Client: The target is a DUF4440 domain-containing protein from Mucilaginibacter.

Target sequence: MSKKILAMLCLCALITAFTAQQTFAVEIRGNDTIKTIKPEVLKVINQVLKASYTFDINKVADMYAPNAVITDEQDPYSWNGQLAGVQWVNSVEKAVKGYKIRDFKVNVRKIKVFQQTEEVAYVVVPVEYTGTVNGDPFEEEGAFTFVFRFVSGKWLIKSQAWVPRNGL

Starting minibinder sequence: SPLEAAEKAGEDLARAVYRTTALVKIAVEQGMQKLRSGEKTPEQVAEDVEEQAELNAEKLEEALGKFKEALARV

Computed backbone of the complex, before any changes:
């Protein structure tokens, strides 16, 4: 869009102006212009990621939209529908127990990228999984991408995808 | 309150029953799909379903234990 074109020109930086026809629209990332993630959305993120290492299927079931889709690295790689969250957490527990990972923990890193309206939110959540396998440190870095929809007075997960760092 | 905590724990137990039942049903459906495709043998499908049933039992025992603990505090 025209705003993005002007932002790209600003990011390209050293634009040599020949005339006054340039328009400079800089997206300011200072405190005055940066919006915070809606608290209810952040609450859902924290709760679902906590469920991924506490294996609490009851709490996650109500966090997802009826047609939600989740993707991850463990078989069967994708889950959809009203029980997608329950199936996903169950798949994490199977993987942790199958690899005999001990002290499994999820560490949320600073959220820097998000977009939100009154009805939709997109959030990139950096994450580190840690634990041990046979006494050796295990760690996996990556990010979840979440899409939320405001449905019937609640923010629900519509889409969730794990992107491991080693595939970037 | 203790009574409210026991009520919540009972609701959590009921939800665990519903959700674990759905998980084993899904495991059976997925196992039959893999059997039809030839990806897995009948023995492998049985092992997968048994694994799910064992996980379900752990979840139900945990939920029941929490309910009993909450009741003891009423």
């Amino acid at each position: 869009m025209s705003k993005k074109i002007l932002a790209m020109l600003c990011l390209c930086a050293l634009i040599t102006a020949f005339t006054a026809q340039q328009t400079f629209a800089v997206e300011i990332r200072g405190n005055d212009t940066i919006k915070t993630i809606k608290p209810e959305v952040l609450k859902v993120i924290n709760q679902v990621l906590k469920a991924s290492y506490t294996f609490d299927i009851n709490k996650v079931a109500d966090m997802y939209a009826p047609n939600a889709v989740i993707t991850d690295e463990q078989d069967p790689y994708s889950w959809n529908g009203q029980l997608a969250g329950v199936q996903w957490v169950n798949s994490v527990e199977k993987a942790v127990k199958g690899y005999k990972i001990r002290d499994f923990k999820v560490n949320v890193r600073k959220i820097k990228v998000f977009q939100q309206t009154e009805e939709v939110a997109y959030v990139v959540v950096p994450v580190e999984y840690t634990g041990t396998v046979n006494g050796d440190p295990f760690e996996e870095e990556g990010a979840f991408t979440f899409v939320f929809r405001f449905v019937s007075g609640k923010w629900l997960i519509k889409s969730q995808a794990w992107v491991p760092r080693n595939g970037l | 309150s203790p009574l409210e905590a026991a009520e919540k724990a009972g609701e959590d137990l009921a939800r665990a029953v519903y959700r674990t039942t759905a998980l084993v049903k899904i495991a059976v459906e997925q196992g039959m799909q893999k059997l039809r495709s030839g990806e897995k043998t009948p023995e492998q499908v049985a092992e997968d379903v048994e694994e799910q049933a064992e996980l379900n039992a752990e979840k139900l025992e945990e939920a029941l234990g929490k309910f009993k603990e909450a009741l003891a505090r009423v």

Consultant: All the structures and outcomes we discuss are computed predictions, not measurements.

Client: The first change is Arg15Leu, in the binder's first helix, where the arginine only grazes the target's Asn58. What happens?

Consultant: The design is predicted to bind better and becomes the best design so far. Leu15 also just grazes Asn58, so the contacts don't explain the gain.

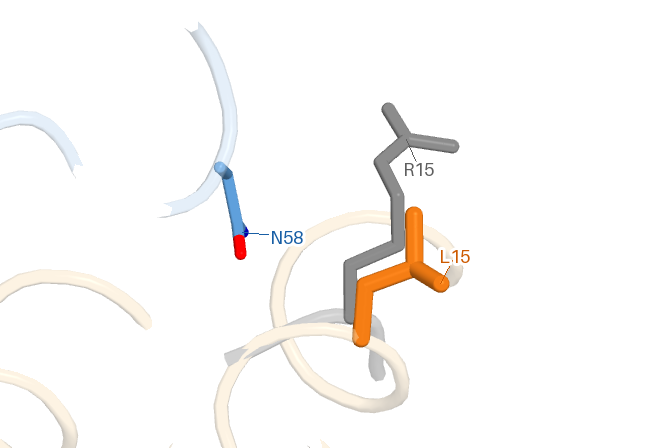
Arg15Leu beside target Asn58, with the old side chain in gray, the new one in orange and the target in blue. Each close-up shows one of several predicted models, with close polar atoms joined by dashes; only those that persist from model to model count as bonds in the text.

Client: Keeping Leu15, what about Lys59Asn in the second helix? The lysine forms a salt bridge with target Glu93 and a hydrogen bond to the backbone of target Phe55.

Consultant: Predicted affinity decreases sharply, so Lys59 stays. The variant has no reliable placement on the target. Asparagine is uncharged and probably too short to reach the lysine's partners.

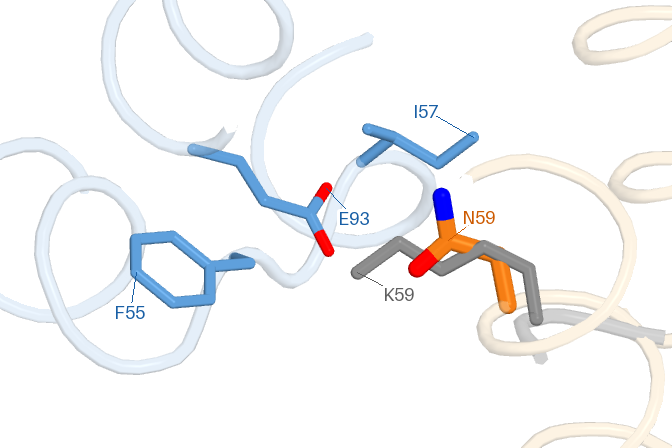
Lys59Asn with target Phe55, Ile57 and Glu93.

Client: Next door, binder Glu58 makes a salt bridge with target Lys97 but also lies near the like charge of target Glu93. How does Glu58Trp fare?

Consultant: It is expected to be a weaker binder, and Glu58 remains. Tryptophan gives up the salt bridge and only brushes Lys97. A large aromatic ring may be a poor match for this charged patch, where it finds little to rest against.

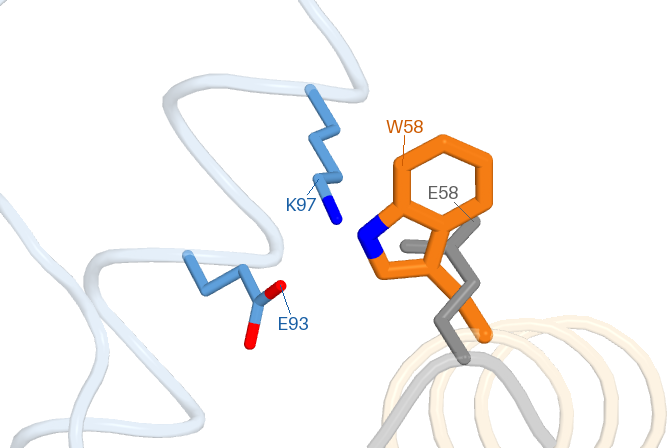
Glu58Trp with target Glu93 and Lys97.

Client: In the first helix, Lys34 pairs with the target's Asp75 in a salt bridge. What does Lys34Phe do?

Consultant: That change is predicted to be strongly deleterious, so we keep the lysine. No trustworthy bound arrangement emerges. Phenylalanine cannot form a salt bridge, which suggests that the charge pair with this target loop helps hold the binder in place.

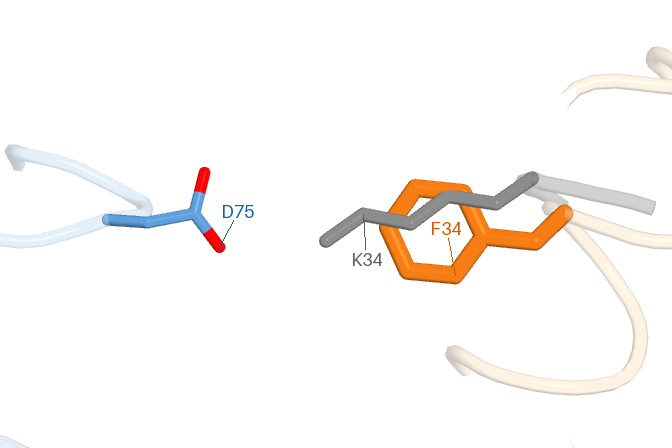
Lys34Phe with target Asp75.

Client: Leu23, also in the binder's first helix, sits against Val86, Gln87 and Asn90 on a target helix. What about Leu23Ile?

Consultant: The design is predicted to bind far worse, and Leu23 stays. The complex is too uncertain for us to read new contacts. Isoleucine is the same size as leucine but branches closer to the backbone, so it may fit this surface poorly, and it is generally less favorable in a helix.

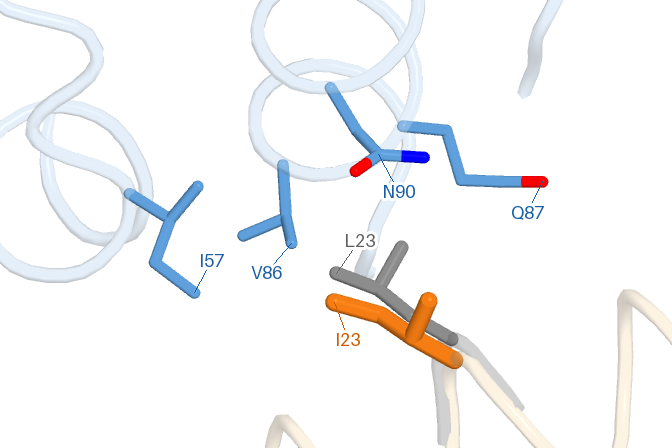
Leu23Ile, overlaid on the earlier design's pose, with target Ile57, Val86, Gln87 and Asn90.

Client: Back at binder position 15, leucine lightly touches target Asn58. How does Leu15Val compare?

Consultant: There is a large decrease in predicted affinity, so Leu15 is retained. The variant cannot be positioned with confidence, and losing such a faint contact hardly explains that. One possibility is that valine, which favors helices less than either leucine or arginine, unsettles the first helix.

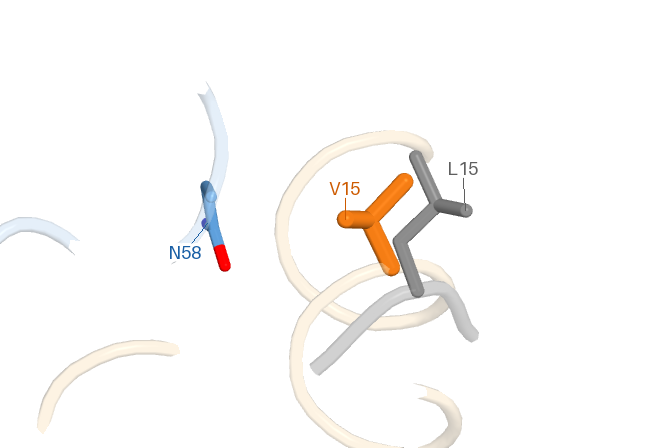
Leu15Val with target Asn58.

Client: Ile26 in the first helix rests on the target's Gln87. What comes of Ile26Lys?

Consultant: This design is expected to be a much weaker binder, and we stay with Ile26. It yields no dependable binding geometry. A flexible, charged side chain probably substitutes poorly for compact nonpolar packing here.

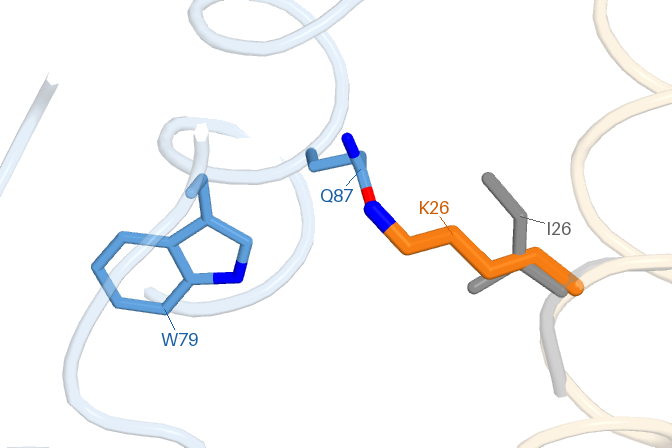
Ile26Lys, overlaid on the earlier design's pose, with target Trp79 and Gln87.

Client: Returning to binder Glu58, with its attraction to target Lys97 and its closeness to target Glu93, what about Glu58Asn?

Consultant: The change is predicted to be neutral, so the best design so far keeps Glu58. The asparagine makes no consistent contact with the target. Losing an attraction and a repulsion together may roughly cancel out. That also suggests that tryptophan's drawback is its bulk or nonpolar character more than the missing salt bridge.

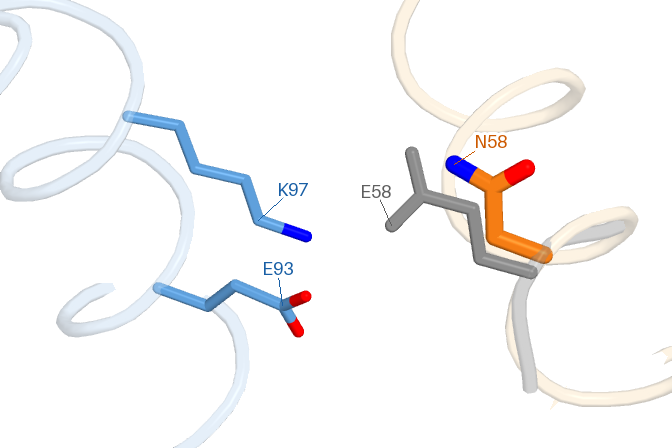
Glu58Asn with target Glu93 and Lys97.

Client: Ala16, in the binder's first helix, scarcely reaches target Asn58. What happens with Ala16Leu?

Consultant: The modelled interface improves, and Leu16 joins Leu15 in the best design so far. The leucine packs against target Ile57 and Asn58, although binder Arg19 loses its own packing against Asn58. The longer nonpolar side chain likely fills space that alanine leaves empty.

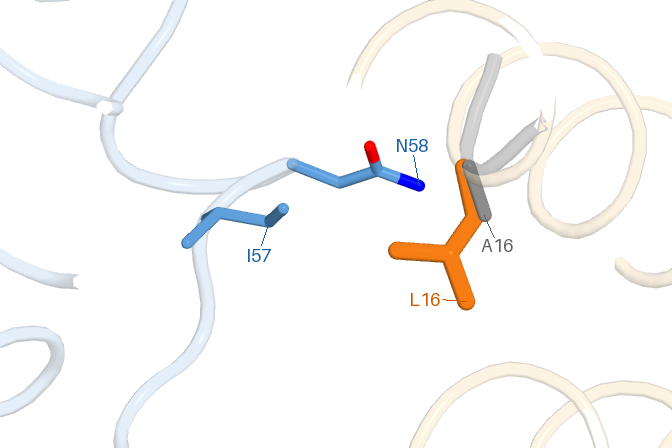
Ala16Leu with target Ile57 and Asn58.

Client: On that background, consider Leu55Tyr in the second helix. The leucine lies against target Glu93, Lys94 and Lys97.

Consultant: It is predicted to bind worse, so Leu55 stays. Tyrosine still meets both lysines but no longer packs against Glu93. These charged residues have nonpolar stems, and leucine probably fits among them better than a rigid ring does.

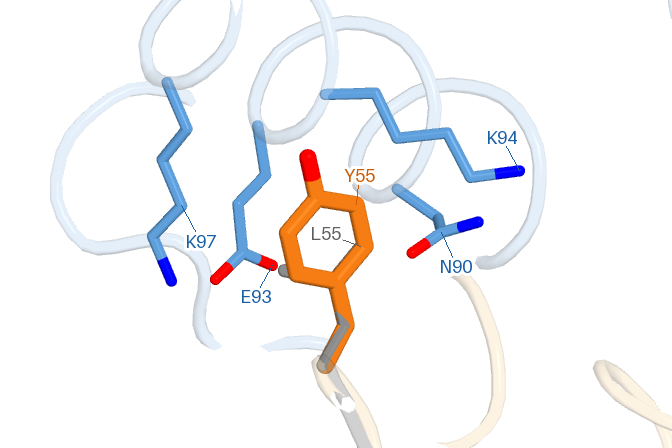
Leu55Tyr with target Asn90, Glu93, Lys94 and Lys97.

Client: What about Ile26Val, which shortens the binder side chain resting on target Gln87?

Consultant: Predicted affinity is about the same, and Ile26 is kept. Valine only skims Gln87, while binder Arg19 gains packing against target Val86. Set beside the lysine result, this suggests that staying compact and nonpolar matters more here than the full contact with Gln87.

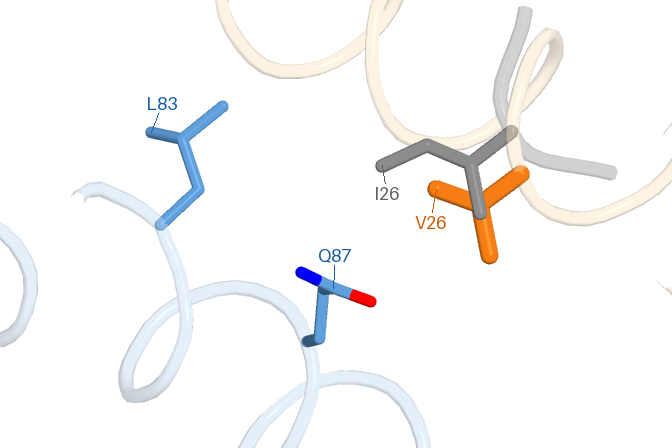
Ile26Val with target Leu83 and Gln87.

Client: Arg19, in the first helix, hydrogen-bonds to target Asn58, leans on target Ala61 and forms a salt bridge with target Asp62. How does Arg19Leu do?

Consultant: Predicted affinity increases, and Leu19 is carried forward with Leu15 and Leu16. The hydrogen bond and salt bridge are gone, but leucine nestles against target Ile57, Asn58, Ala61 and Val86. Binder Leu15 now packs against Asn58 too. Covering this largely nonpolar patch seems to be worth more than arginine's polar interactions, which have to compete with water.

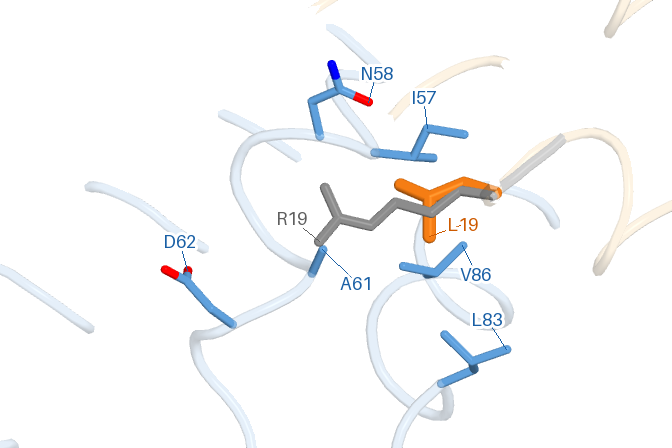
Arg19Leu with target Ile57, Asn58, Ala61, Asp62, Leu83 and Val86.

Client: Binder Leu23 still contacts target Val86, Gln87 and Asn90. What does Leu23Phe give?

Consultant: The modelled interface deteriorates greatly, so Leu23 remains. Phenylalanine keeps those contacts and reaches target Ile57, as does binder Lys59. However, binder Leu16 loses its packing against target Asn58, and binder Leu19 loses its packing against Asn58 and Ala61. The larger ring may be propping the neighboring leucines away from their partners.

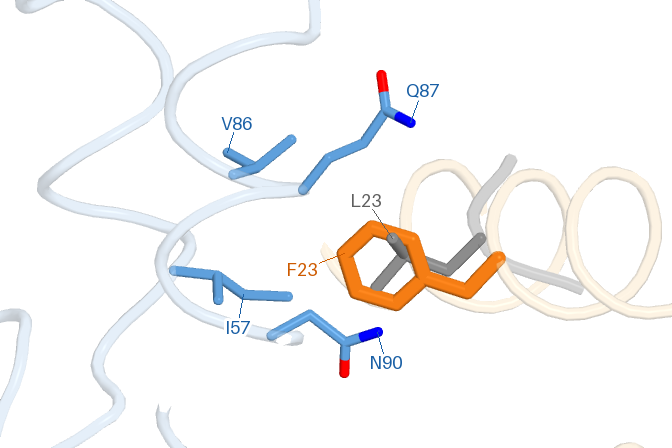
Leu23Phe with target Ile57, Val86, Gln87 and Asn90.

Client: And Leu16Tyr, where the binder's leucine lies against target Ile57 and Asn58?

Consultant: The change is predicted to be deleterious, and we keep Leu16. Tyrosine retains both contacts and adds a hydrogen bond to target Asp56, while binder Lys59 gains packing against Ile57. The contacts alone don't account for the result. Perhaps accommodating the ring, or removing water from its hydroxyl, costs more than the new bond returns.

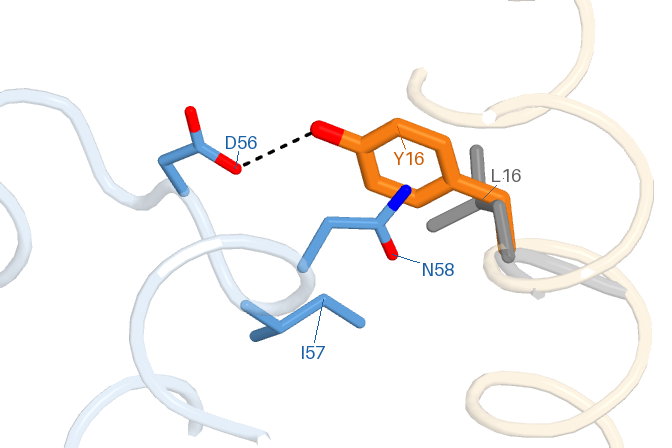
Leu16Tyr with target Asp56, Ile57 and Asn58.

Client: Ala22 in the first helix makes only glancing contact with Leu83 in a target loop. What about Ala22Glu?

Consultant: It is predicted to bind about equally well, so Ala22 stays. Glutamate does pack against Leu83, but placing a charge beside a nonpolar side chain may offset the added contact.

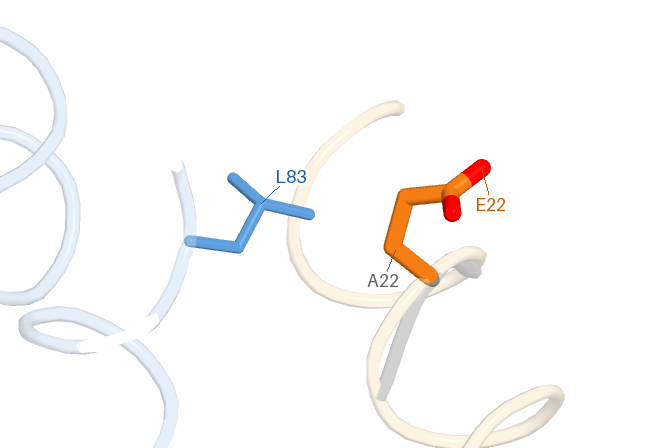
Ala22Glu with target Leu83.

Client: Which design comes out best overall?

Consultant: The one combining Arg15Leu, Ala16Leu and Arg19Leu. It is expected to be a much stronger binder than the starting design, and its interface is modelled with confidence.

Its sequence is: SPLEAAEKAGEDLALLVYLTTALVKIAVEQGMQKLRSGEKTPEQVAEDVEEQAELNAEKLEEALGKFKEALARV

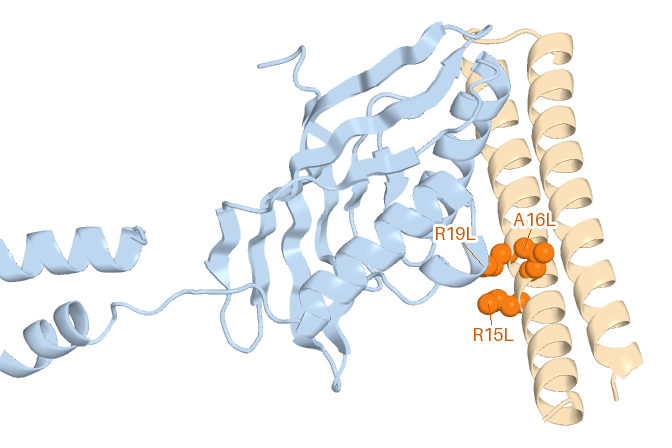
The whole final complex, with the target in pale blue, the binder in pale orange and the side chains from Arg15Leu, Ala16Leu and Arg19Leu as orange spheres.

Client: So what does this target want from a binder?

Consultant: The predictions favor a leucine-rich face on the binder's first helix. Leu15, Leu16 and Leu19 together cover target Ile57, Asn58, Ala61 and Val86, and Leu23 extends that face over Gln87 and Asn90. Binder position 26 accepts isoleucine or valine. On the second helix, Leu55 suits the stems of target Glu93, Lys94 and Lys97.

Around that packing, they favor two binder lysines: Lys34 for target Asp75, and Lys59 for target Glu93 and the Phe55 backbone. The modelled interface also has hydrogen bonds from binder Asp12 to target Asn58 and from binder Gln52 to target Asn90 and Lys94, though no design tests them. Binder positions 22 and 58 allow some latitude, tolerating glutamate and asparagine respectively.

The predictions argue against aromatic rings at binder positions 16, 23, 34, 55 and 58, valine at 15, isoleucine at 23, lysine at 26 and asparagine at 59. On the nonpolar face, a side chain's shape appears to matter more than its size or the extra contacts it makes.